The target was archaeal translation initiation factor IF-5A.

Target sequence: MAHKIIEATAMRVGSFLMIDGSAHEVKKMDVSKTGKHGHAKVRFEAVSAMTGKKKVMVVPGHERFEVPLIDKNKAQVLSIAGENASLMDSESFETLELPVPEDLKEVVKEGMTVEYWDMEGEKLIKRTL

Starting nanobody sequence: QVQLQESGGGLVQAGGSLRLSCAASGTIGIIHYMGWYRQAPGKEREFVAAIKTNGVTGYADSVKGRFTISRDNAKNTVYLQMNSLKPEDTAVYYCAVNWESYVTGEERLYWGQGTQVTVSS

All structures and effects on binding below are a prediction model's estimates, presumably reasonable but never measured.

## Variant 1: Y33A/N98Q

The binder swaps Y33A/N98Q (numbered sequentially along the chain) gave a predicted loss against the starting design, which remained the baseline. Y33 in CDR1 had hydrogen-bonded to target Q76 and lain against Q76, M88 and F93, while N98 in CDR3 also touched target Q76. The variant could not be placed reliably, perhaps because alanine left the ring's space empty, although either swap could have been responsible.

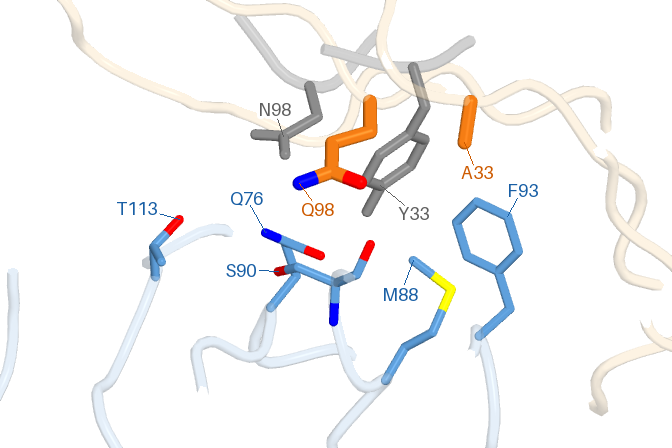
Y33A/N98Q, with old side chains in gray, new ones in orange, and target Q76, M88, S90, F93 and T113 in blue. Dashes in these pictures mark polar contacts in a single prediction; only those that persist from model to model count as bonds in the text.

## Variant 2: K52I/L109R

K52I/L109R underperformed the baseline in silico. K52 in CDR2 had formed a salt bridge with target E91 and a hydrogen bond to its backbone, neither of which an isoleucine side chain can make. L109 in CDR3 had rested against target Q76 and G111, where arginine would add length and charge. No dependable pose emerged to test these explanations.

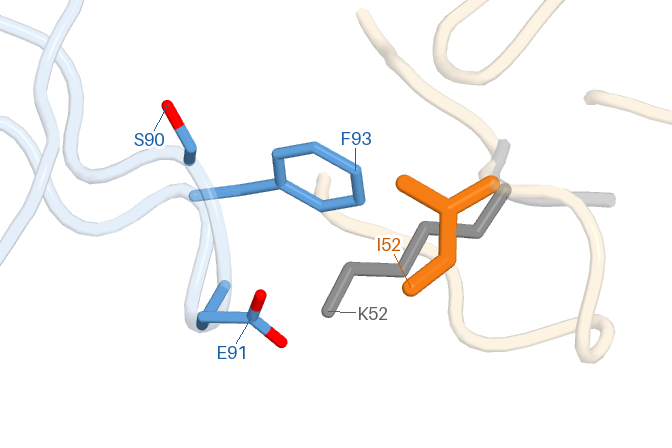
K52I overlaid on the earlier design's pose, with target S90, E91 and F93.

## Variant 3: I51Y/N98H

I51Y/N98H was predicted to destabilize the complex. I51 in CDR2 had only grazed target F93, and binder N98 had sat against target Q76. Both swaps introduced rings that may have been hard to accommodate, but the new geometry was too uncertain to tell.

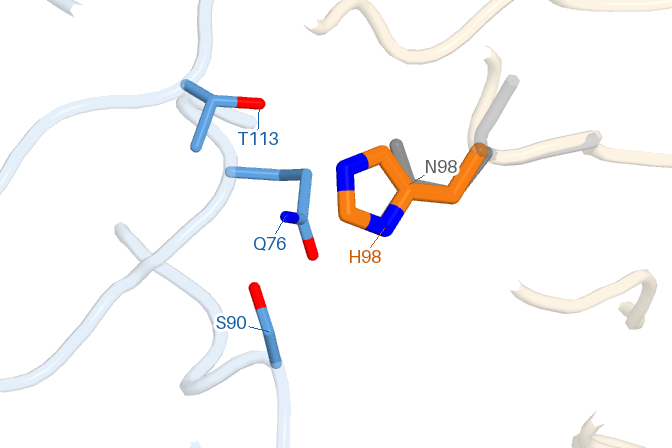
N98H with target Q76, S90 and T113.

## Variant 4: T57Y/G58V

A predicted loss followed the CDR2 swaps T57Y/G58V. Both original residues had made only marginal contact with target F93, and the variant lacked a credible pose, so contacts did not explain the result. Branched valine in place of flexible glycine might have strained the backbone.

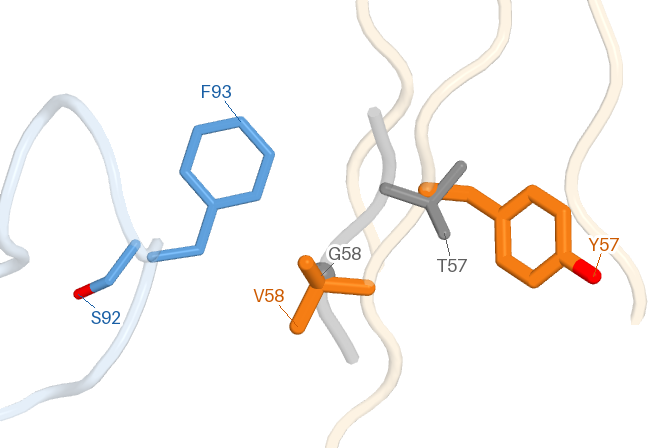
T57Y/G58V with target S92 and F93.

## Variant 5: K52L/L109N

With K52L/L109N, the design underperformed in silico. Leucine could not reproduce the bonds from binder K52 to target E91, and asparagine offered less nonpolar surface than binder L109 had presented to target Q76 and G111. Either change could have mattered, and the binder's placement was unresolved.

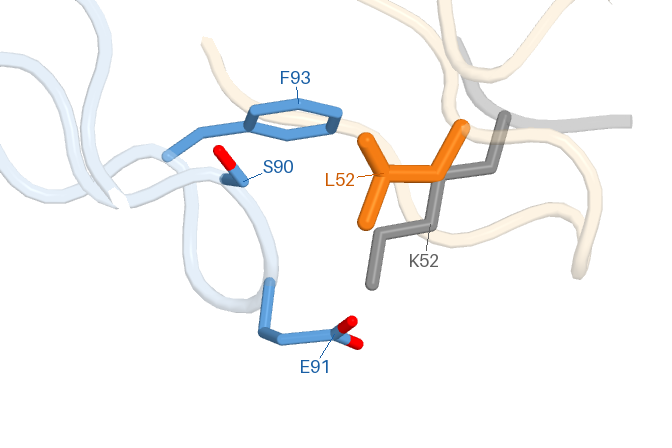
K52L superimposed on the earlier design's pose, with target S90, E91 and F93.

## Variant 6: Y33H/N98I

Y33H/N98I produced a predicted loss. Histidine kept a ring at binder position 33, but a smaller, more polar one, probably less suited to target M88 and F93. Isoleucine replaced the binder amide beside target Q76 with a hydrocarbon. No trustworthy new contacts could be assigned.

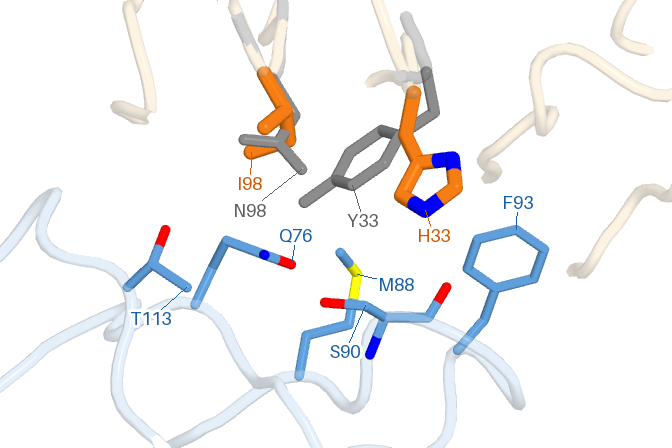
Y33H/N98I with target Q76, M88, S90, F93 and T113.

## Variant 7: G58R/L109A

The pair G58R/L109A was predicted to destabilize the complex. Arginine put a long, charged side chain where glycine had just brushed target F93, and alanine removed most of the leucine that had met target Q76 and G111. The resulting pose was unreliable, and the two effects could not be separated.

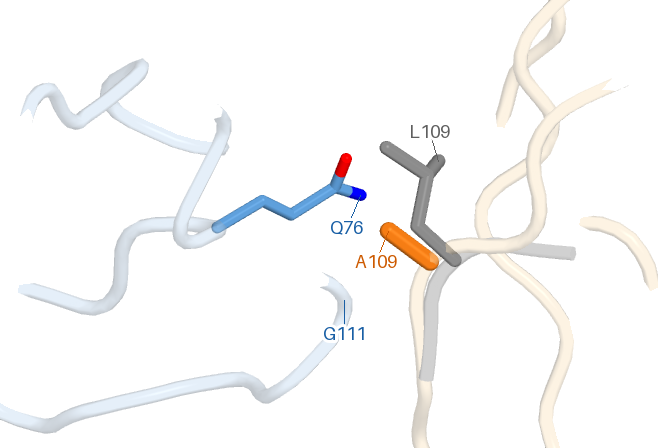
L109A with target Q76 and G111.

## Variant 8: Y33F/K52Y

In silico, Y33F/K52Y underperformed the baseline. Phenylalanine preserved the binder's ring but had no hydroxyl to bond with target Q76, while tyrosine lacked the charge that had paired with target E91. Losing these polar links may explain why no convincing arrangement was found.

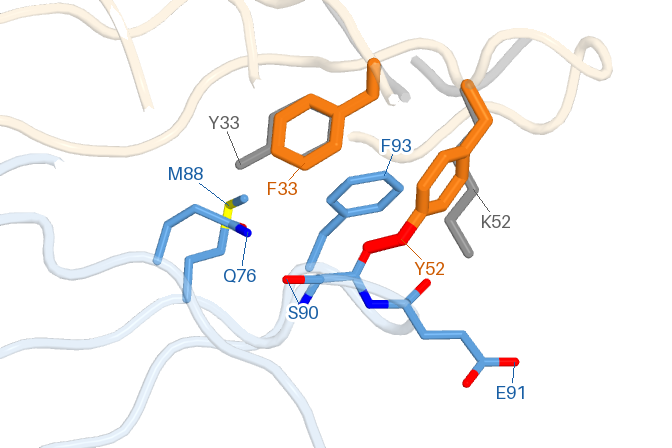
Y33F/K52Y with target Q76, M88, S90, E91 and F93.

## Variant 9: V56I/L109R

V56I/L109R registered a predicted loss, leaving the starting design as the baseline. V56 in CDR2 had scarcely reached target F93, whereas binder L109 had shared a backbone hydrogen bond with target G111. As in variant 2, L109R accompanied an uncertain pose, which cast suspicion on arginine without isolating its effect.

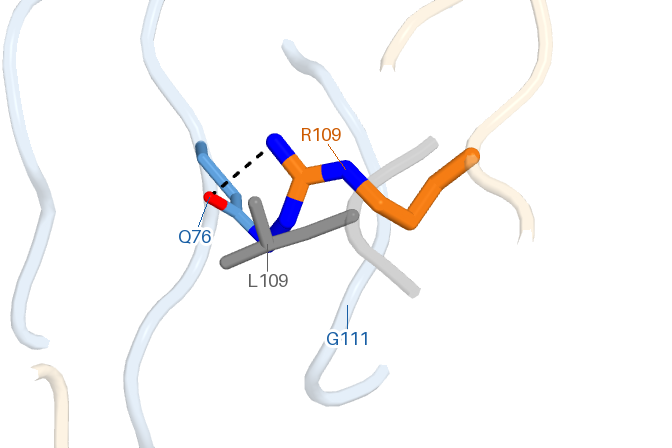
L109R with target Q76 and G111.

## Variant 10: Y33W/G58N

Y33W/G58N gave a large predicted gain, and both swaps entered the baseline. Binder W33 retained tyrosine's hydrogen bond to target Q76 and its contacts with Q76, M88 and F93, and also reached target L78. The indole combines a broad nonpolar face with an NH donor, which plausibly suited this mixed surface. Where glycine had offered almost nothing, binder N58 lay against target M88 and F93 and hydrogen-bonded to target T95 and the F93 backbone.

Nearby contacts shifted too. Binder Y37 traded packing against target L78 for a hydrogen bond to its backbone, and binder F47 switched from target M88 to L78. Binder K52 gained a bond to the target S90 backbone but lost its packing against E91. Neither swap could be credited alone.

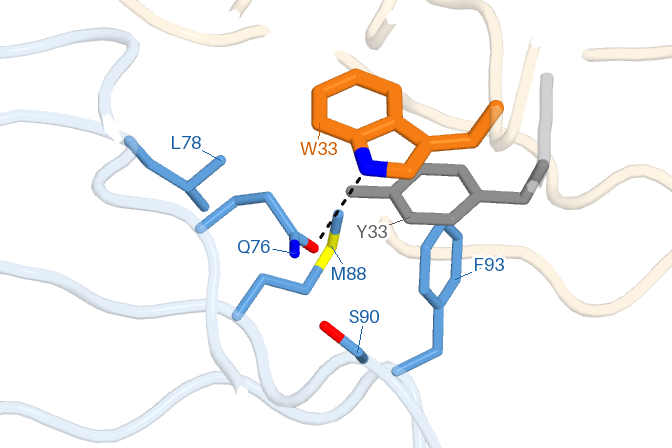
Y33W with target Q76, L78, M88, S90 and F93.

## Variant 11: T57L/L109N

Against the new baseline, T57L/L109N showed a large predicted loss and was dropped. Binder position 57 stayed at the fringe of target F93. Binder N109 hydrogen-bonded to target Q76 and the G111 backbone, but leucine's packing and backbone-to-backbone bond with G111 were gone. Binder W33 also lost its bond to target Q76 and its contacts with L78 and M88.

In the framework, Y37 gained contacts with target V77 and G111, while binder E44 came close to the like-charged target E110. The new hydrogen bonds apparently did not compensate for a disturbed interface.

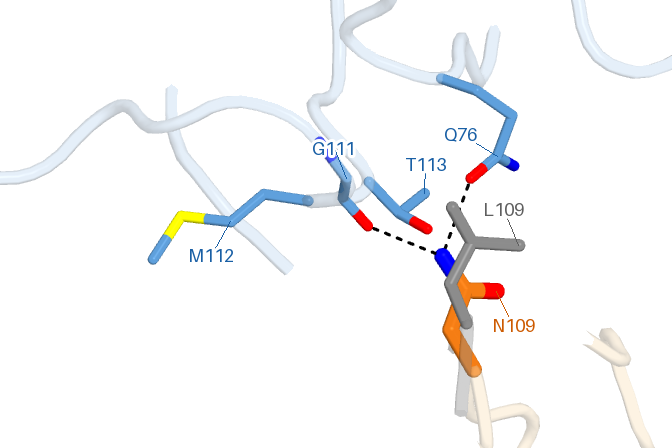
L109N with the old binder laid onto the new pose, beside target Q76, G111, M112 and T113.

## Variant 12: V103W/E107Y

The CDR3 swaps V103W/E107Y were predicted to destabilize the complex severely. Binder V103 had made no consistent contact, but E107 had formed a salt bridge with target K74 and hydrogen bonds to target Q76 and, through its own backbone, T113. Removing that carboxylate was a likely cause, though the bulky tryptophan may have contributed and no reliable pose was obtained.

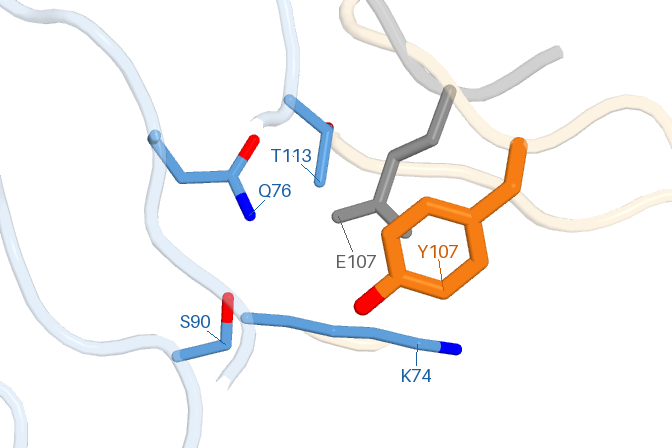
E107Y with target K74, Q76, S90 and T113.

## Variant 13: N98G/L109F

N98G/L109F underperformed in silico by a wide margin. In the baseline, binder N98 only skimmed target Q76 and T113, while L109 fitted against target G111. Glycine may have loosened CDR3, or phenylalanine may have crowded the backbone pairing with G111. The modelled complex was too uncertain to distinguish these possibilities.

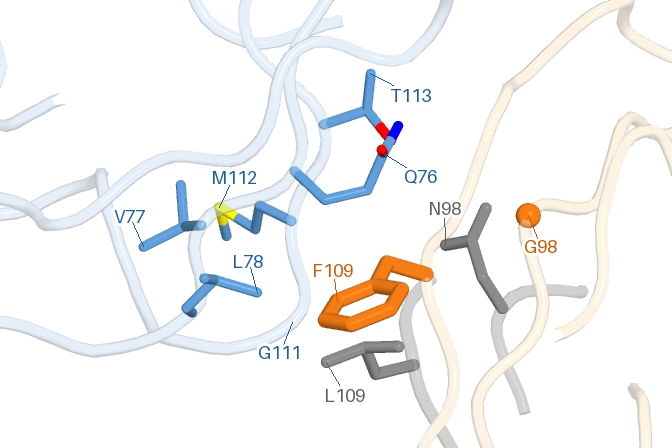
N98G/L109F with target Q76, V77, L78, G111, M112 and T113.

## Variant 14: I51W/N98E

For I51W/N98E, the predicted loss was large. The original residues had touched the target only lightly and the variant had no well-defined pose, so contacts offered little explanation. Tryptophan may have been too large for the base of CDR2, or glutamate may have placed an unwelcome charge near target Q76, which binder E107 already engaged.

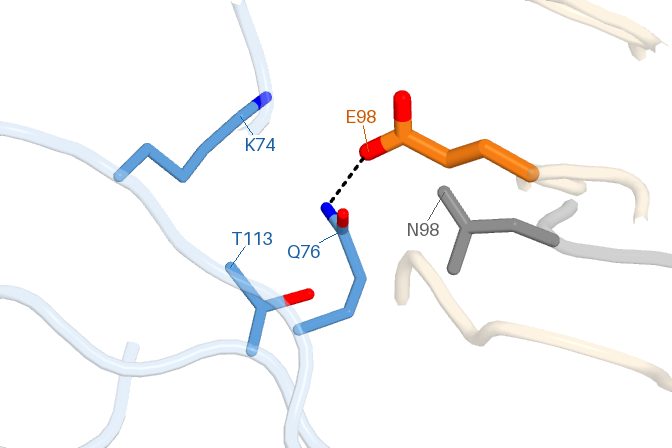
N98E with target K74, Q76 and T113.

## Variant 15: I51E/V56Q

I51E/V56Q outperformed the baseline in silico, and both swaps were kept. Binder Q56 preserved valine's contact with target F93 and added a hydrogen bond to the target S92 backbone, as its longer, amide-tipped side chain allows. Binder E51, like isoleucine, hardly met target F93. The new bond was the most visible explanation, but V56Q was never tested alone.

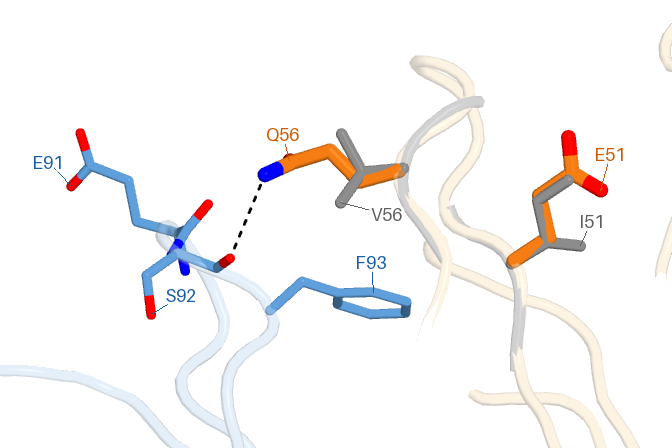
I51E/V56Q with target E91, S92 and F93.

## The resulting design and the target's preferences

The best design carried Y33W/I51E/V56Q/G58N. It represented a large predicted gain over the start, and its interface was modelled with moderate confidence.

Final sequence: QVQLQESGGGLVQAGGSLRLSCAASGTIGIIHWMGWYRQAPGKEREFVAAEKTNGQTNYADSVKGRFTISRDNAKNTVYLQMNSLKPEDTAVYYCAVNWESYVTGEERLYWGQGTQVTVSS

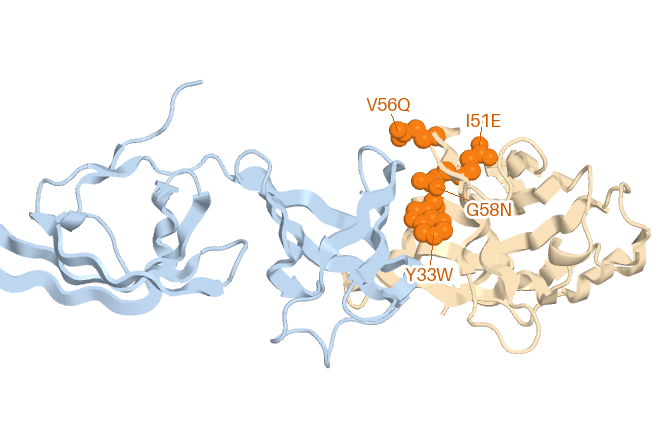
The whole final complex, with the target in pale blue, the binder in pale orange and side chains that differ from the start as orange spheres.

The predictions favored a binder that covered the target's nonpolar L78, M88 and F93 and hydrogen-bonded around them. On the binder, this meant a large aromatic with a donor for target Q76 at position 33, supported by Y37, F47 and A50. It also meant amides at positions 56 and 58, which lay against target F93 while bonding to the target backbone. K52 bonded to the backbone of target S90 and E91, whereas E51 had no clear interface role.

In CDR3, the predictions favored keeping acidic E107 opposite target K74 and Q76, compact N98 beside target Q76, and aliphatic L109 against target G111. At the final interface, binder R108 also contacted target M112 and L129, and framework R45 formed a salt bridge with target E110.

They disfavored variants with smaller side chains at binder position 33, aromatics at 51, larger hydrophobic residues at 57, valine or arginine at 58, loss of charge at 52 or 107, or any tested replacement of N98 or L109. Because every swap came paired with another, these preferences remained inferences about individual positions.